# Designing a minibinder for a GYD domain protein

The target is a GYD domain superfamily protein from unclassified Euryarchaeota.

Target sequence: MPQYIRLVTLTDSAVRNVRKLGDMLAQARKVWEAHGCRIVQAWSTLGPYDLVAVIEGPDDATVMKAAALNAQDGNFRAVTLPAVGLNEFIASLK

Starting binder: SEEIKEILEKAKEYLEKYALLKNVKVLEYDEDALKKLGLPNGLAAKFEDENGIKYVAVFALKDGDVIDANVMRENESALEILEKLV

Modelled complex:
Amino acid sequence: MPQYIRLVTLTDSAVRNVRKLGDMLAQARKVWEAHGCRIVQAWSTLGPYDLVAVIEGPDDATVMKAAALNAQDGNFRAVTLPAVGLNEFIASLK
Amino acid sequence: SEEIKEILEKAKEYLEKYALLKNVKVLEYDEDALKKLGLPNGLAAKFEDENGIKYVAVFALKDGDVIDANVMRENESALEILEKLV
């Protein structure tokens, strides 16, 4: 199943409520799962992004829809990047 | 129109702020791109950064603002995805 990298910035509203980040993530996970997607792994990061996540979904259109719906709550602003495994990508170059 | 110009400027700002791109220039766009996904407010665009590298992005819109983006480098797969969204 295709994988995607989400580069996430918390909005000011989400930062003010950061104690509820677990609840925000649980809600986001429900939206992903309702569309046949899932959060494979996620990290809190230091640097220009607050969270980095790997999303698995059936196709780009489905992931784009679920990502947009997750953004509507005003807690996250993200950029989503289609991804392939590095070894798989290297093998395709031969 | 003036509405699409404002949305395109917000899409540029979104990419510069959240994708950390610089001097984004929009080359082509489709303002109805997300209708097929059940999101009536969406925009797909082809753009380039300050180094001339070309990308395709799909932006989700809410209340005249950009709230999410999906960004990929322009290639055969990216153009195929854009065609399916349009």

All structures and binding outcomes here are predictions from modeled interfaces, not measurements.

## Trial 1: Leu20Ile, Pro40Ile, Asn70Ser

Binder Leu20 touches target Pro48 and Tyr49, Asn70 meets target Met64 and Thr80, and Pro40 has no steady partner. How does replacing all three compare with the start?

Prediction: The design ranks higher and becomes the current lead. Ile20 keeps its partners, Ile40 has none, and Ser70 retains only Met64. These contacts do not explain the gain.

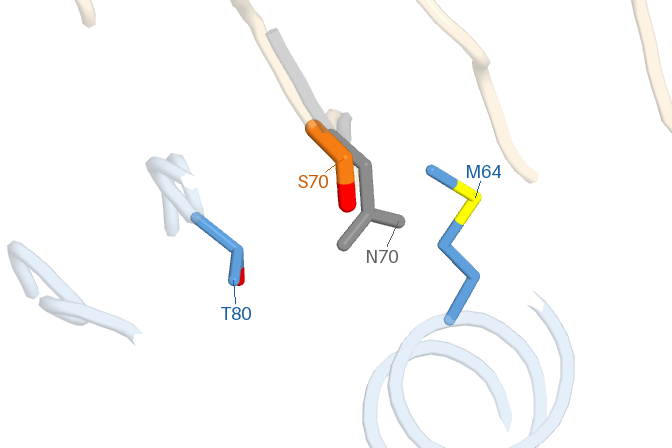
Asn70Ser near target Met64 and Thr80, with the old side chain gray, the new one orange and target residues blue. Here and below, any dashes link polar atoms that lie close in one sampled model; some don't hold up in repeat predictions, and the text doesn't count them.

## Trial 2: Ala69Ile, Val71Ile

Binder Ala69 forms backbone hydrogen bonds with target Ala78 and Thr80. Val71 also bonds to Thr80 and touches Val79. What do isoleucines do to this strand pairing?

Prediction: Computed binding goes down. Ile71 preserves its contacts, but Ile69 loses the Ala78 bond, perhaps because extra bulk pries the strands apart.

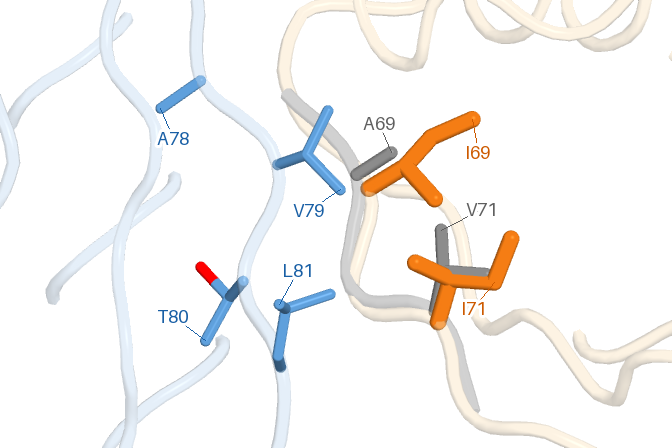
Val71Ile and Ala69Ile beside target Ala78, Val79, Thr80 and Leu81.

## Trial 3: Tyr18Phe, Asp68Asn

Binder Tyr18 rests against target Thr9 and Arg77, its backbone bonding to Tyr49. Asp68 forms a salt bridge with target Arg6. What follows from removing a hydroxyl and a charge?

Prediction: The design ranks far lower. Phe18 keeps the same contacts, while Asn68 offers Arg6 only a hydrogen bond. Lost charge pairing is the likelier cause, though neither replacement is tried alone.

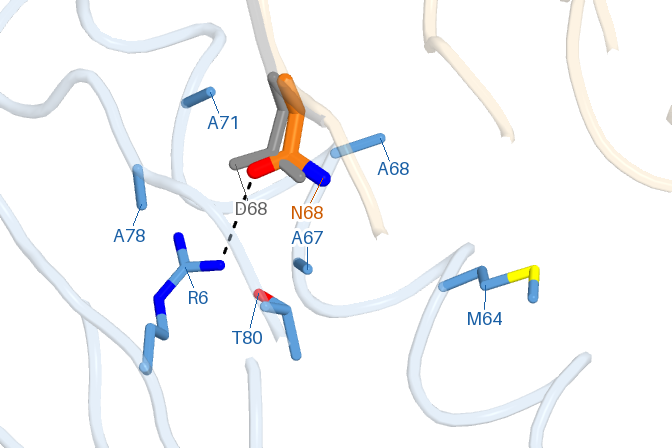
Asp68Asn with target residues including Arg6, Ala67, Ala68 and Ala71.

## Trial 4: Ile20Gln, Ser70Pro

Binder Ile20, in a loop, contacts target Pro48 and Tyr49, and Ser70 touches target Met64. How do glutamine and proline fare?

Prediction: They are expected to reduce affinity. Gln20 loses Tyr49, Pro70 keeps Met64, and contacts shift elsewhere. A polar side chain may cover the aromatic ring poorly, and proline may distort the strand.

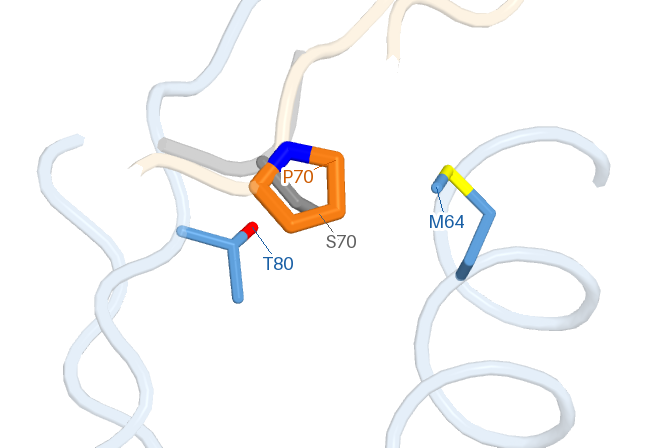
Ser70Pro near target Met64 and Thr80.

## Trial 5: Leu37Tyr, Met72Arg

Binder Leu37 touches target Ala61, and Met72 lies against target Pro82. What happens with an aromatic ring and a positive charge?

Prediction: Computed binding is about the same, so the current lead stays. Both contacts persist, and Arg72 adds a salt bridge to target Asp60, whose benefit may be offset by the cost of shedding water.

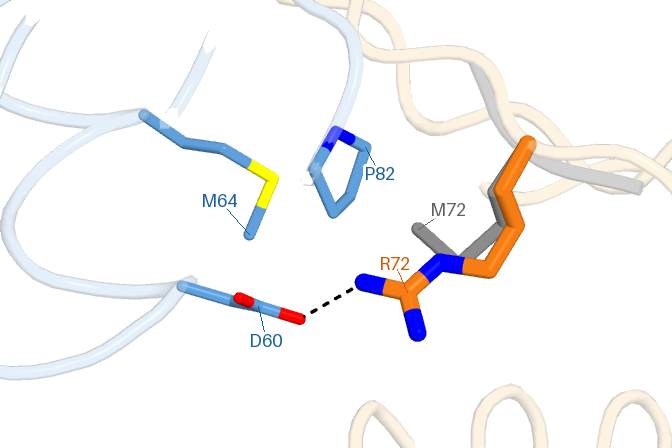
Met72Arg near target Asp60, Met64 and Pro82.

## Trial 6: Ser70Thr

Binder Ser70 touches only target Met64. Does an added methyl group matter?

Prediction: The replacement is predicted to stabilize the complex and is carried forward. Thr70 reaches target Thr80 and Pro82 as well, although binder Lys62 loses its hydrogen bond to target Gln72. Threonine probably fills the space better, and its branching suits a strand.

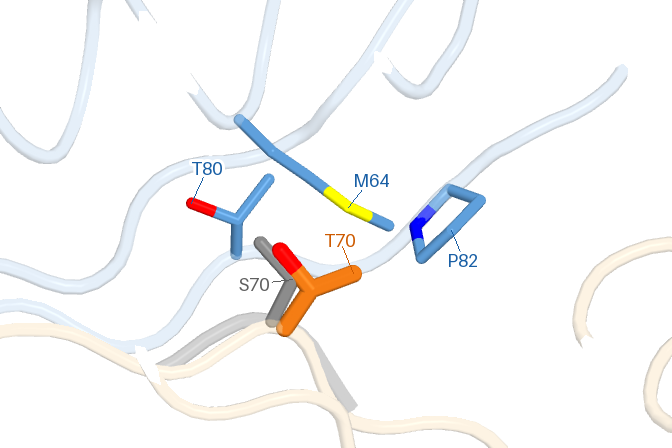
Ser70Thr among target Met64, Thr80 and Pro82.

## Trial 7: Ile40Pro, Thr70Asn

In the current lead, binder Ile40 touches target Ala68, while Thr70 meets target Met64, Thr80 and Pro82. What does restoring the starting residues do?

Prediction: Computed binding goes down sharply. Pro40 loses Ala68, while Asn70 keeps threonine's partners. Lost hydrophobic contact could contribute, as could placing residues less suited to strands at both positions.

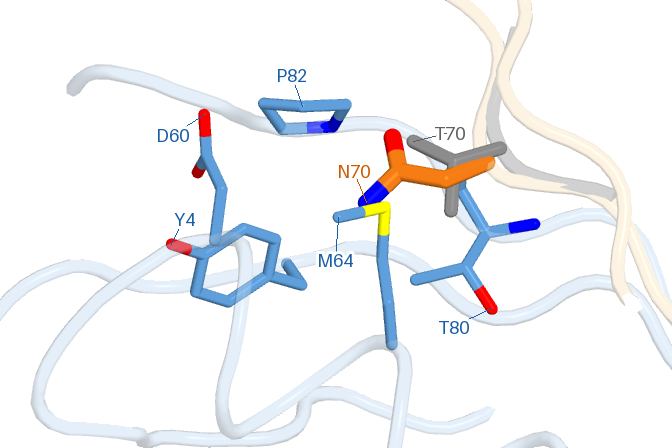
Thr70Asn with target residues including Met64, Thr80 and Pro82.

## Trial 8: Leu21Met, Gly64Ile

Binder Leu21 and Gly64 sit in loops, without steady target contacts. What comes of replacing them?

Prediction: The design ranks higher, and both replacements stay. Neither new residue gains a steady partner, and binder Lys62 stops touching target Gln72, so the contacts leave this result unexplained.

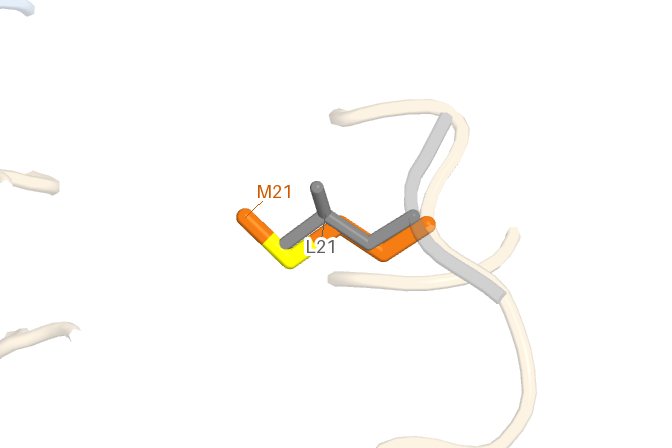
Leu21Met, with no target residue close enough to draw.

## Trial 9: Leu39Asn, Ser77Arg

Binder Leu39, in a loop, touches target Ala61 and Lys65. Ser77, in the second helix, has no steady partner. How does this pair fare?

Prediction: It is expected to enhance affinity and joins the current lead. Asn39 gives up its contacts, but Arg77 forms a hydrogen bond with target Tyr4 and a salt bridge with Asp60. Binder Ile40 also gains target Leu69 and Gln72, and binder Ile81 gains target Met64. Arginine's reach and charge plausibly contribute.

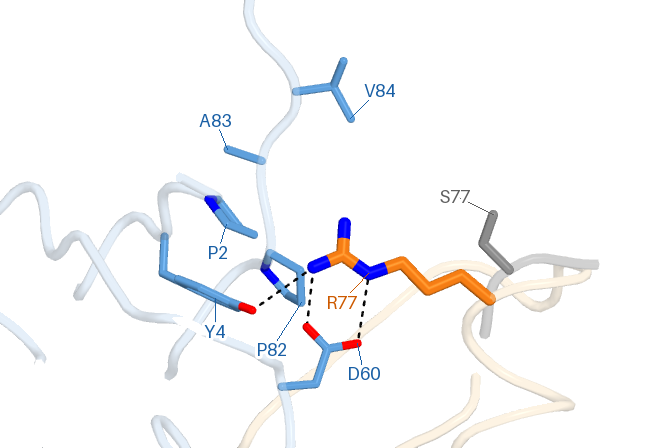
Ser77Arg near target Tyr4 and Asp60, with the old binder laid onto the new pose.

## Trial 10: Ala19His, Val66Ile

Binder Ala19, in the first helix, meets target Val79, while Val66 just grazes target Arg77. What do larger side chains do?

Prediction: The design ranks lower, though its contacts are unchanged. Histidine may be too bulky or polar beside Val79, but the two effects cannot be separated.

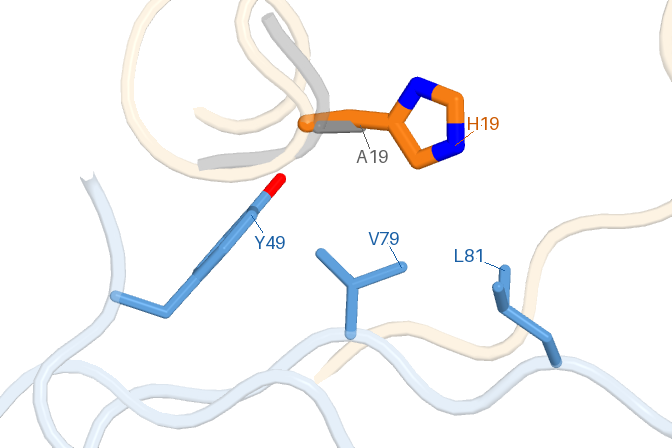
Ala19His near target Tyr49, Val79 and Leu81.

## Trial 11: Arg77Asn

Binder Arg77 engages target Tyr4 and Asp60. What happens with a shorter, neutral side chain?

Prediction: The replacement is predicted to destabilize the complex. Asn77 has no steady partner, binder Ile40 loses target Gln72, and binder Ile81 loses target Met64. This single change supports a real role for arginine in the model.

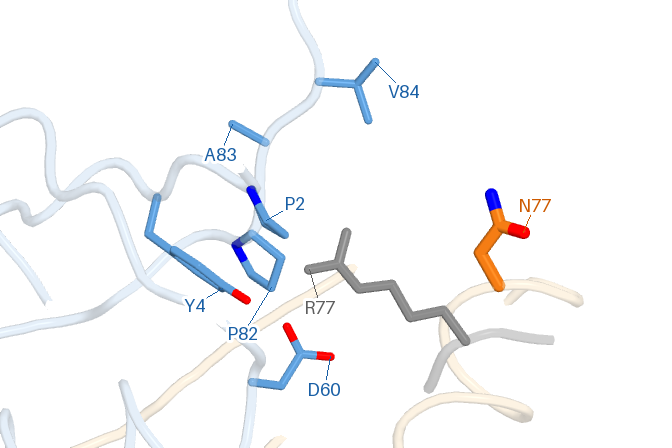
Arg77Asn with target residues including Tyr4 and Asp60.

## Trial 12: Ala19Trp

Binder Ala19 touches only target Val79. How does a large aromatic ring compare?

Prediction: Computed binding goes down steeply. Trp19 adds target Leu7 and Leu81, but binder Tyr14 no longer rests against target Ala78. The ring may displace the helix, which would fit the histidine trial too.

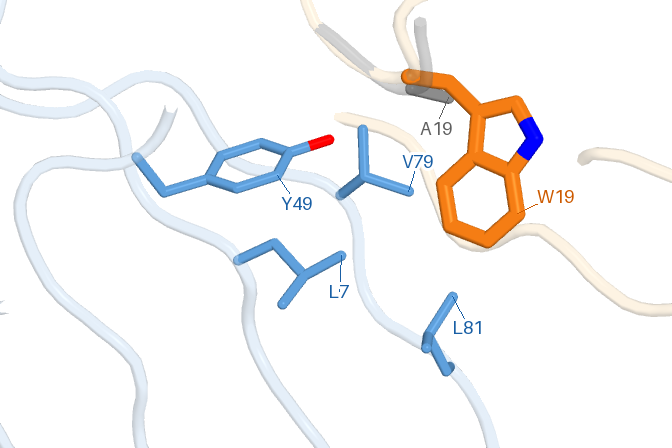
Ala19Trp among target Leu7, Tyr49, Val79 and Leu81.

## Trial 13: Asp68Ile, Ala69Val, Ile81Arg

Binder Asp68 pairs with target Arg6, Ala69 bonds to target Ala78 and Thr80, and Ile81 touches target Asp60 and Met64. What is their replacements' combined effect?

Prediction: They are expected to reduce affinity greatly. Arg81 engages target Tyr4 and Asp60, but the Arg6 salt bridge and the backbone bond from position 69 to Ala78 disappear. Those losses probably outweigh the additions.

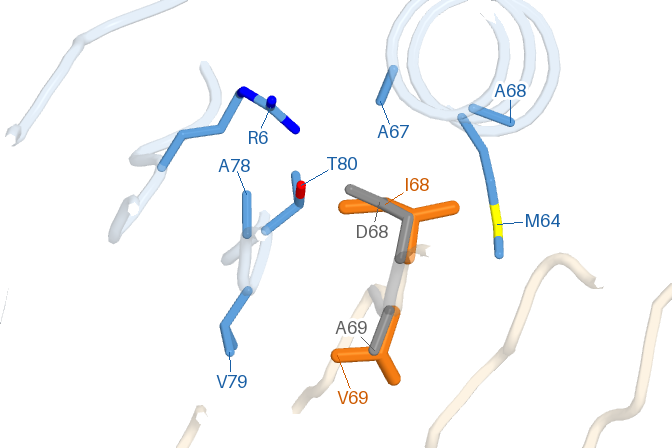
Asp68Ile and Ala69Val with target residues including Arg6, Ala78, Val79 and Thr80.

## Trial 14: Val66Ser

Binder Val66 makes only glancing contact with target Arg77. What does a small polar residue do here?

Prediction: The ranking hardly moves, and valine stays. Ser66 is equally peripheral, suggesting that this side chain contributes little.

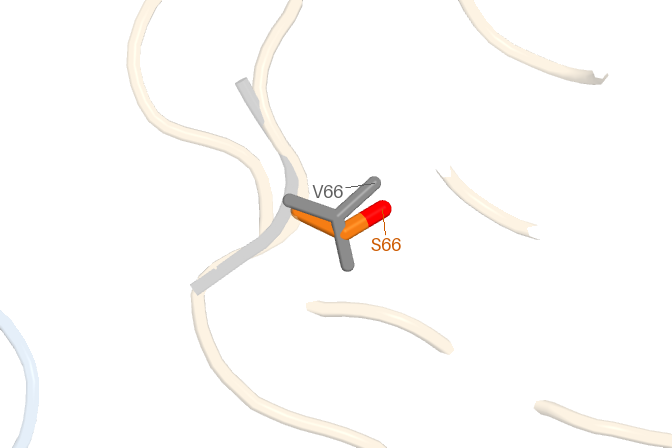
Val66Ser, with no target residue near enough to show.

## Trial 15: Leu37Lys, Ala69Asn

Binder Leu37 now lies against target Met64, and Ala69 pairs with target Ala78 and Thr80. How do polar replacements fare?

Prediction: The design ranks much lower. Lys37 loses Met64, Asn69 loses the Ala78 bond, and binder Arg77 lets go of target Tyr4. Weaker hydrophobic contact and looser strand pairing may both contribute.

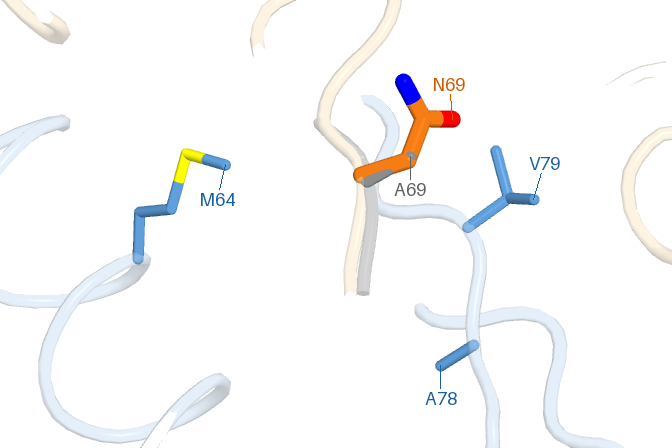
Ala69Asn near target Met64, Ala78 and Val79.

## Trial 16: Ala69Ser, Val71Trp

Binder Ala69 and Val71 hydrogen-bond to the target strand, with Val71 also touching Val79. What do serine and tryptophan do?

Prediction: The pair is predicted to destabilize the complex strongly. The backbone bonds survive and Trp71 adds target Leu81, but binder Ala19 loses target Val79. Tryptophan may crowd out the helix, though serine could share the blame.

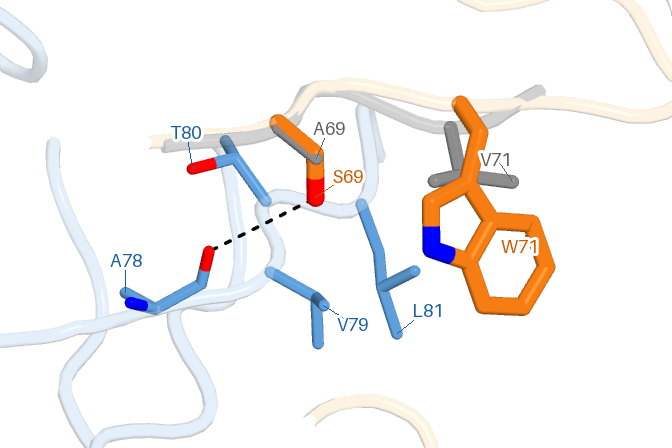
Val71Trp and Ala69Ser beside target Ala78, Val79, Thr80 and Leu81.

## The overall best design

The trial 9 design ranks far higher than the start and has a confidently predicted interface. It carries Leu20Ile, Leu21Met, Leu39Asn, Pro40Ile, Gly64Ile, Asn70Thr and Ser77Arg.

Final binder: SEEIKEILEKAKEYLEKYAIMKNVKVLEYDEDALKKLGNINGLAAKFEDENGIKYVAVFALKDIDVIDATVMRENERALEILEKLV

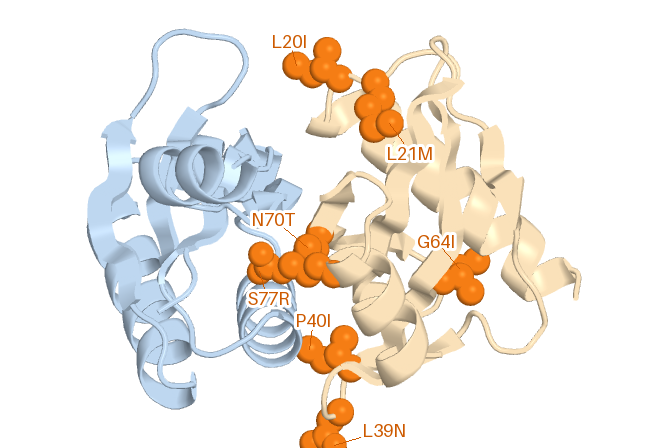
The final complex, with the target pale blue, the binder pale orange and side chains that differ from the start as orange spheres.

## What this target wants from a binder

The predictions favor a binder strand paired with target Ala78 through Thr80, using small Ala69, branched Thr70 and compact Val71. They favor complementary charges nearby: binder Asp68 for target Arg6, and binder Arg77 for target Asp60 and Tyr4.

Hydrophobic binder residues complete the modeled interface. Leu37, Val58 and Ile81 cover target Met64, Ile40 and Ala60 meet target Ala68, and Ile20 lies against target Pro48 and Tyr49. Binder Tyr14 and Tyr18 rest on target Arg77, and Met72 on target Pro82.

The predictions argue against bulk at binder positions 19, 69 and 71, proline at 40 or 70, and losing the charge at 68 or 77. Only the lessons at 19 and 77, and threonine's advantage over serine at 70, rest on single replacements. Extra contacts alone do not ensure better computed binding.